The site on this target, a DUF1330 domain-containing protein from Citrobacter sp. C1, poses a problem of mixed chemistry. Its helices expose small and branched hydrophobic side chains among lysines and acidic residues, so a binder must cover a greasy patch while accommodating the charges around it.

The target sequence is: MFKKNLLVVLTACTLIFTSAAPAHSVEVTSHAYVIANYDIKDPTIYQKYKDVAGPLVQKYNGKVTVFNESVKAKEGRPHSLFAIAEFPSIEYAERFYNSPEYTAVKKLRVASTDGWVIITKGN

The starting binder, a 94-residue minibinder, is: DEHHKKEEEEYLDLMVIFLLLLQRFEEILKEIEKRGGANGPTSELEAEFEYFLRILMAFVNGEKSEEDLEKFIAALKAKVKELEAELKKLEEEQ

Predicted structure:
């Protein structure tokens, strides 16, 4: 024979539930992109860049979503290599690009390539 | 000229070595924290990691020579070796 008021307590608890952490509206931020277009001028140095840069993108919560060494130009005259690293927000992309590690690694890319790199928000 | 290009390439090679050692340092730090629990002196090790990051930044900014970079590589290599020994000791105690 079970005479506890446990069932009544359980019922009252379920009725009082509020989202006390009201799904704090997670700040929705646009993804951001580090976009590169360049020609490789020194493949030996560039390979060293590739070996070190990949782990850094991941460390800063990015991922390389495009990497193509031989793009098909439709209009204009782009350089041959095109790459996109996607980050959760512009702040993540800027932290990656301005990090001490990437500032060092960047010297390998600059020494081995001609072209450009930009950072931009997505929509 | 080709002599200057070779010197620049050697300097860049040393920078890669330094970066790889820093990555290893960070890996061991995380593993010691995981395995050592409350007994890890992680704040002091993190401060030391940040010291070597500042040294890397000095090299990036052209403030230190190739000979200086070799000296700091030796120091960082010795530190990583010390940490690898500590990690191995923790693994054996588990």

The structures and binding effects described here are a model's predictions, plausible but never measured.

At the outset, the binder's first helix lays Leu12, Met15, Val16 and Leu19 across the target's Ile45, Val52, Ala104, Val105 and Leu108. Binder Asp13 and Glu26 form salt bridges with target Lys48 and Lys59. From the second helix, Leu53, Leu56, Met57 and Val60 cover the target between Pro100 and Lys107. Each step changes the binder and is compared with the best design so far.

The first step, Leu45→Met, weakens the modelled interaction. This second-helix leucine has no steady contact with the target, yet with methionine the binder cannot be placed reliably. The effect may be indirect, through the packing of the binder's own helices. Leucine stays.

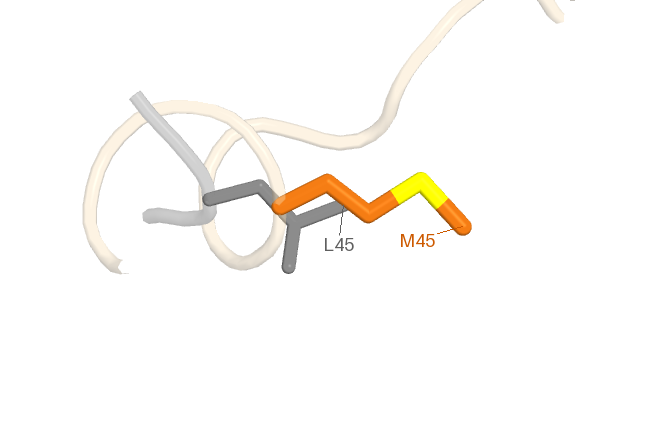
Leu45→Met, with no target residue near enough to draw; close-ups show the old side chain in gray, the new in orange and target residues in blue. These views use one predicted model apiece and draw its polar contacts as dashes; the text follows the consensus of the predictions, so the two can differ.

With Leu20→Lys + Lys79→Asp + Glu86→Leu, the modelled interaction gets stronger. None of the old residues engages the target steadily. Lys20, on the first helix, now lies against target Val52, presumably using its hydrocarbon stem. On the third helix, Asp79 grazes target Lys3 and Leu6, while Leu86 makes no lasting contact. The binder shifts, its Leu56 gaining Pro100 and its Leu12 losing Ile45. The credit cannot be divided, and all three substitutions carry forward.

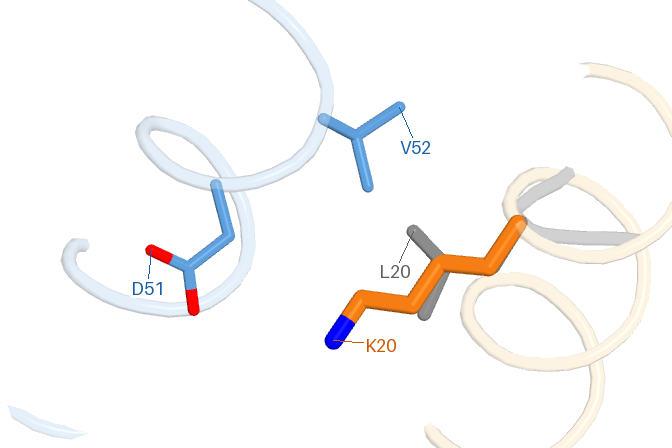
Leu20→Lys beside target Asp51 and Val52, with the old binder overlaid on the new pose.

Leu56→Ile also strengthens the modelled interaction and is kept. The leucine rests on target Pro100 and Ala104, whereas the isoleucine, in a shifted pose, holds only Pro100. Branching nearer the backbone may seat the second helix better, though the contacts alone do not explain the gain.

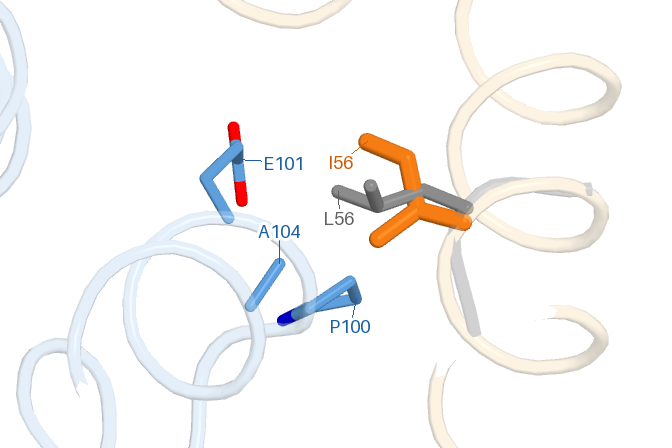
Leu56→Ile with target Pro100, Glu101 and Ala104, the old binder overlaid on the new pose.

Glu48→Asp makes the modelled interaction stronger again. Neither acid at this second-helix position touches the target steadily, but the pose moves: binder Ile56 picks up Glu101 and Leu19 leaves Ala104. Any benefit is probably indirect. Asp48 joins the design.

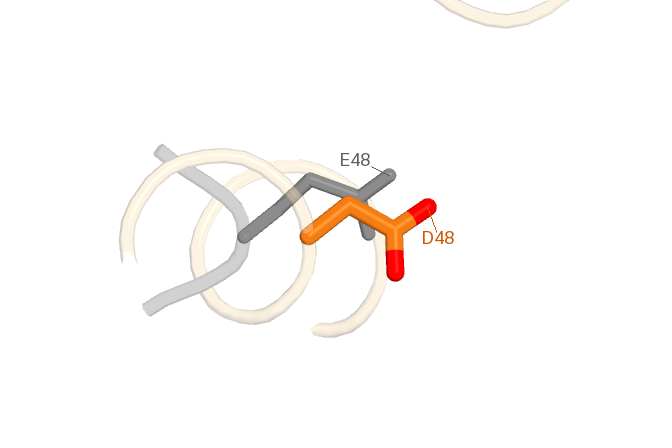
Glu48→Asp, the old binder overlaid on the new pose, with no target residue in drawing range.

After Leu29→Val + Asn39→Pro, the modelled interaction is far weaker. Both positions, in the first helix and the following loop, lack steady target contacts before and after. Yet the binder shifts and its second helix loses ground, with Ile56 leaving Glu101, Met57 leaving Thr103 and Val60 leaving Lys107. A smaller side chain or a stiffer loop could alter how the helices sit together. Both are dropped.

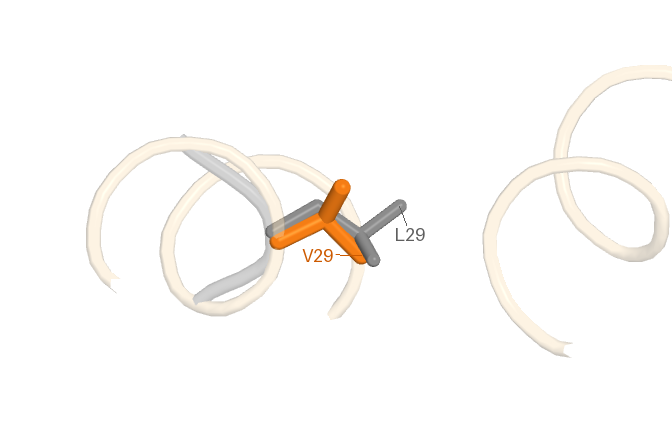
Leu29→Val, the old binder overlaid on the new pose, with no target residue close enough to show.

Glu26→Asp gives a weaker modelled interaction. The glutamate both pairs with the charge of target Lys59 and lies against its side chain. Aspartate, one methylene shorter, keeps the salt bridge in a shifted pose but loses the packing, which may be the cost in this setting. The design keeps Glu26.

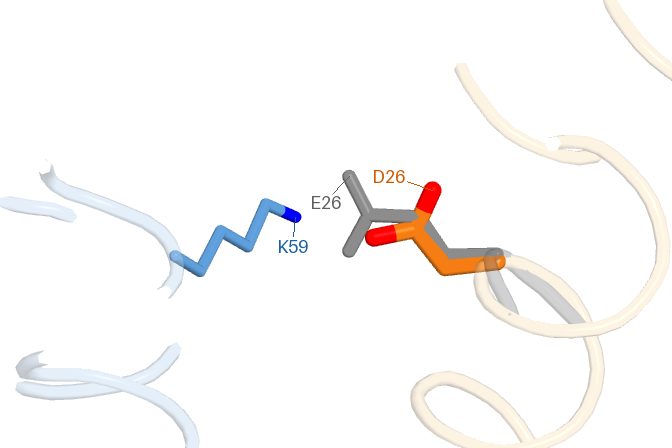
Glu26→Asp facing target Lys59, with the old binder overlaid on the new pose.

The modelled interaction strengthens with Met15→Ile. Methionine here on the first helix reaches only target Ala104, while isoleucine meets Ala104, Lys107 and Leu108. As the pose adjusts, binder Leu12 gains Ile45 and Lys107, and Leu19 regains Ala104. In exchange, Lys20 loses a salt bridge it had formed with target Asp51, and Ile56 leaves Pro100 and Glu101. A compact, branched side chain seems to settle the first helix onto the hydrophobic patch, and Ile15 is retained.

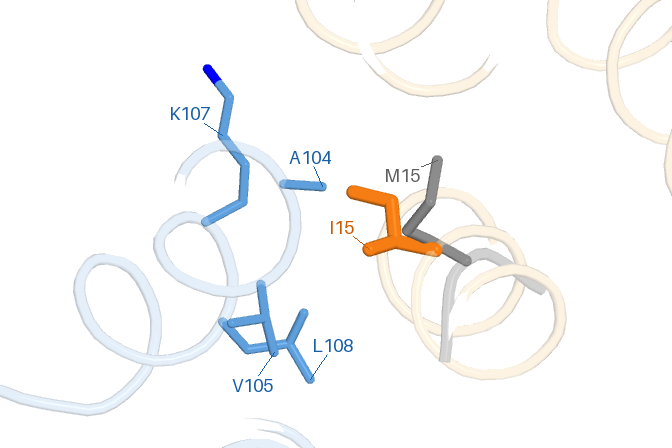
Met15→Ile among target Ala104, Val105, Lys107 and Leu108.

Glu26→Tyr weakens the modelled interaction sharply, and no convincing pose remains. The glutamate sits close to the like charge of target Glu101, but it also supplies the salt bridge to Lys59. A bulky neutral ring cannot replace that pairing, which is a likely reason for the loss. The substitution is discarded.

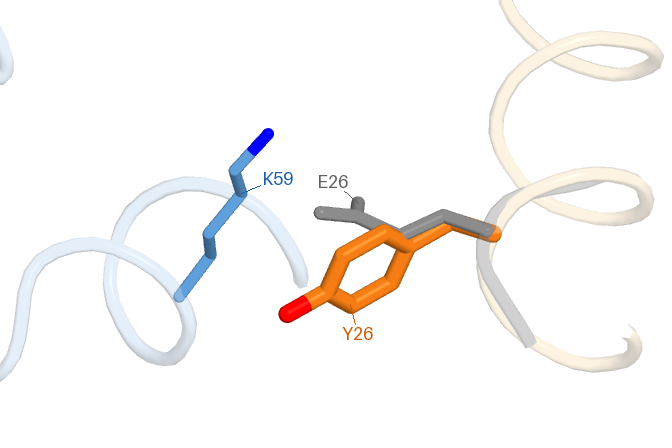
Glu26→Tyr near target Lys59, with the variant overlaid on the earlier design's pose.

Ala47→Leu + Asp48→Ser + Phe49→Ile leaves the modelled interaction about the same. Of these second-helix residues, only Phe49 brushes the target, at Lys59 and Glu101, and none of the replacements makes steady contact. Binder Leu19 loses Ala104 and Glu26 stops packing against Lys59, at no evident net cost. The set is not adopted.

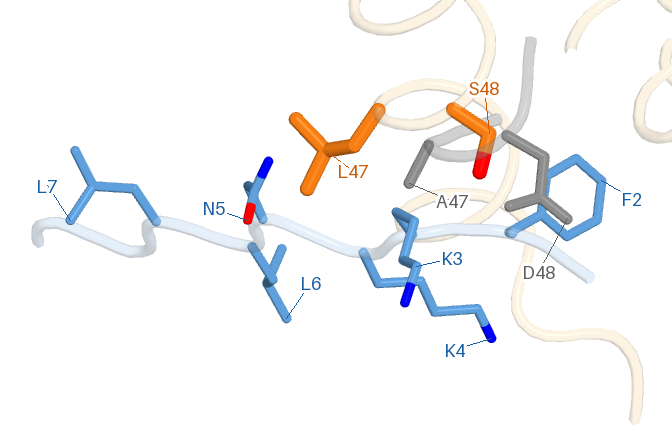
Ala47→Leu and Asp48→Ser, with the target stretch from Phe2 to Leu7.

Glu26→Asp + Lys64→Ile yields a stronger modelled interaction. Asp26 again keeps the salt bridge to target Lys59 without the packing, and it also avoids the glutamate's close approach to Glu101. Loop position 64 has no steady target contact with either residue. Relief of repulsion could help, but the same aspartate fared worse on its own, before Ile15 arrived. The difference might come from that new background, from Ile64, or from both. The pair carries forward.

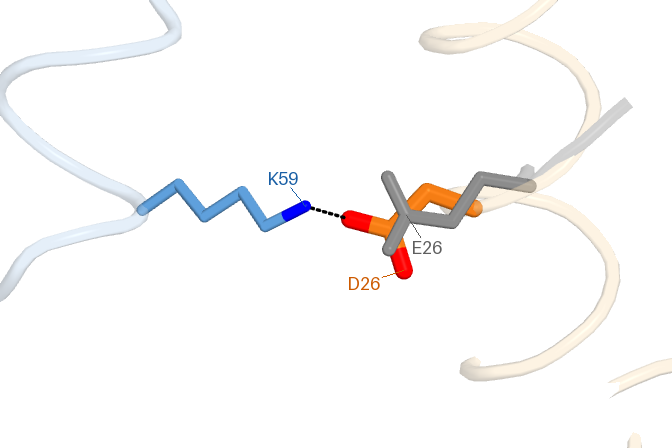
Glu26→Asp next to target Lys59.

With Tyr11→Arg + Val60→Ile, the modelled interaction becomes much weaker and the binder's placement is uncertain. Tyr11, on the first helix, only skims target Lys107, and Val60, on the second, sits on Ala104. Arginine could repel the lysine, or isoleucine could crowd a snug fit, but this step cannot separate the two. Neither is kept.

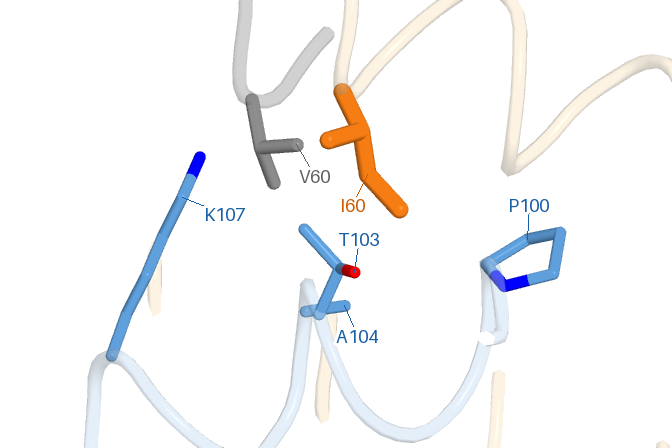
Val60→Ile with target Pro100, Thr103, Ala104 and Lys107.

For Gln23→Leu + Met57→Ala, the modelled interaction is far weaker, with no dependable pose. Gln23 on the first helix rests against target Pro55, and Met57 spans Pro100 and Thr103. Alanine is presumably too short to cover that surface, though two things change at once. The pair is set aside.

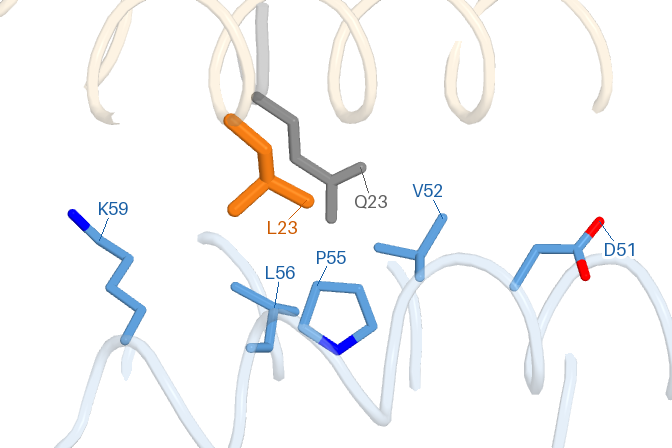
Gln23→Leu with target Asp51, Val52, Pro55, Leu56 and Lys59.

Gln23→Arg makes no real difference to the modelled interaction. The pose shifts, but arginine lies against target Pro55 just as glutamine does, and its charge finds no steady partner. Gln23 remains.

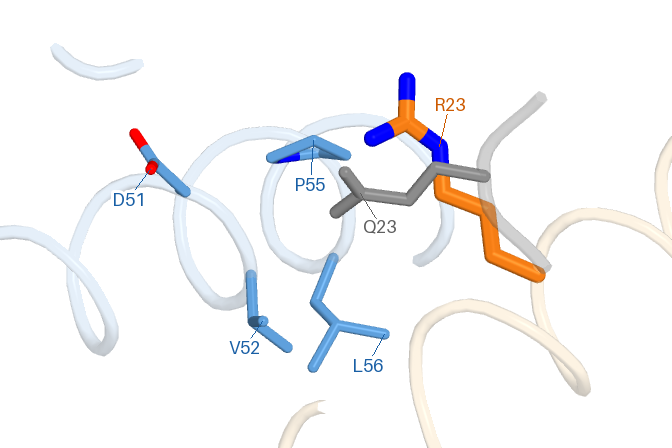
Gln23→Arg beside target Asp51, Val52, Pro55 and Leu56.

Gln23→Leu alone also leaves the modelled interaction essentially unchanged, and it is not taken up. Leucine adds target Val52 and Leu56 to the Pro55 contact without apparent benefit. Since it is tolerated by itself, the earlier collapse points to Met57→Ala, at least in that combination.

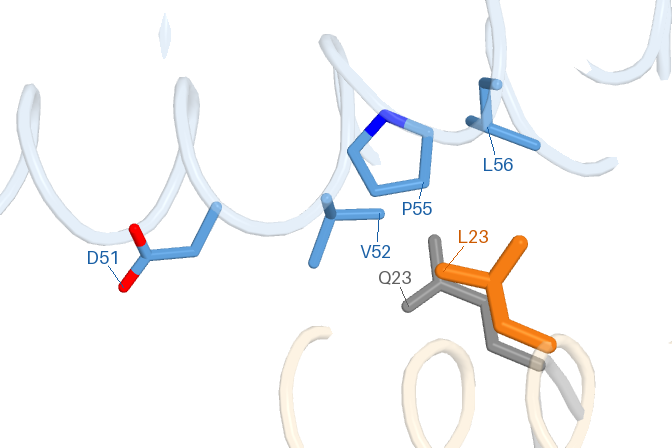
Gln23→Leu beside target Asp51, Val52, Pro55 and Leu56.

The modelled interaction holds about level with Leu12→Tyr + Gln23→Leu + Glu44→Asp. Tyr12 keeps the leucine's contacts with target Ile45, Lys107 and Leu108 and extends to Ala111. Leu23 touches Pro55 and Leu56, while position 44 on the second helix still has no steady contact. Binder Val16 trades Leu108 for Lys48 and Val52, Ile15 loses Lys107, and Glu9 moves away from the like charge of target Asp42. These changes may cancel, and none is carried forward.

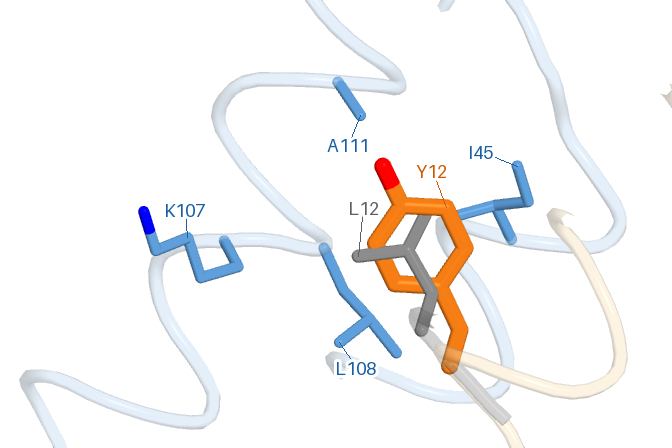
Leu12→Tyr among target Ile45, Lys107, Leu108 and Ala111.

Pro41→Leu has no appreciable effect on the modelled interaction. Neither residue, at the start of the second helix, engages the target steadily, and proline stays.

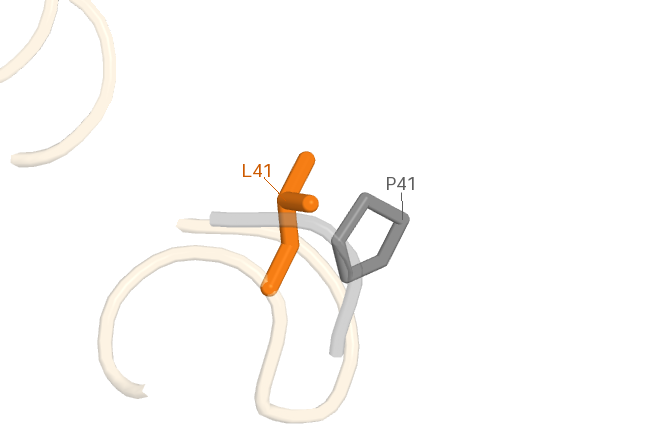
Pro41→Leu, the old binder overlaid on the new pose, with no target residue near enough to draw.

The best design overall carries Met15→Ile + Leu20→Lys + Glu26→Asp + Glu48→Asp + Leu56→Ile + Lys64→Ile + Lys79→Asp + Glu86→Leu. Its modelled interaction is far stronger than that of the starting binder, and its interface is predicted with confidence.

Its sequence is: DEHHKKEEEEYLDLIVIFLKLLQRFDEILKEIEKRGGANGPTSELEADFEYFLRIIMAFVNGEISEEDLEKFIAALKADVKELEALLKKLEEEQ

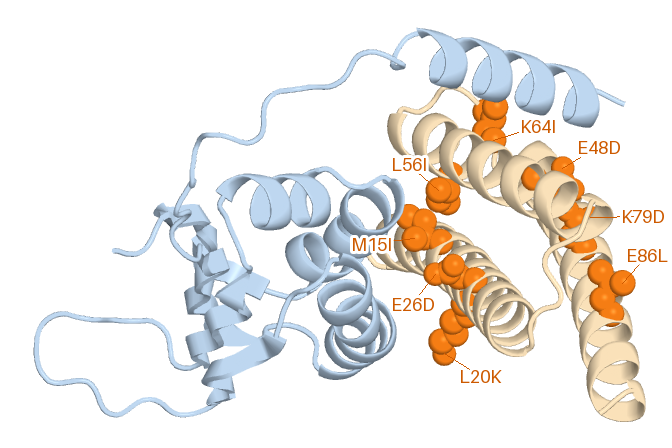
The whole final complex, with the target pale blue, the binder pale orange and side chains that differ from the start as orange spheres.

For this target, the predictions favor two binder helices presenting mainly aliphatic side chains. On the first, Leu12, Ile15, Val16 and Leu19 cover the patch formed by target Ile45, Val52, Ala104, Val105, Leu108 and the stem of Lys107, with Lys20 also resting on Val52. On the second, Leu53 and Met57 cover target Pro100 and its neighbours, while Ile56 and Val60 meet Ala104. Isoleucine is preferred to methionine at binder position 15 and to leucine at 56. Acids at binder positions 13 and 26 pair with target Lys48 and Lys59, and the better length at 26 depends on context. Position 23 accepts glutamine, arginine or leucine.

The predictions argue against tyrosine in place of the acid at 26, against cutting Met57 back to alanine, and against combining Arg11 with Ile60. They also call for care away from the interface, since Met45, and Val29 together with Pro39, weaken the modelled interaction from positions that have no steady contact with the target.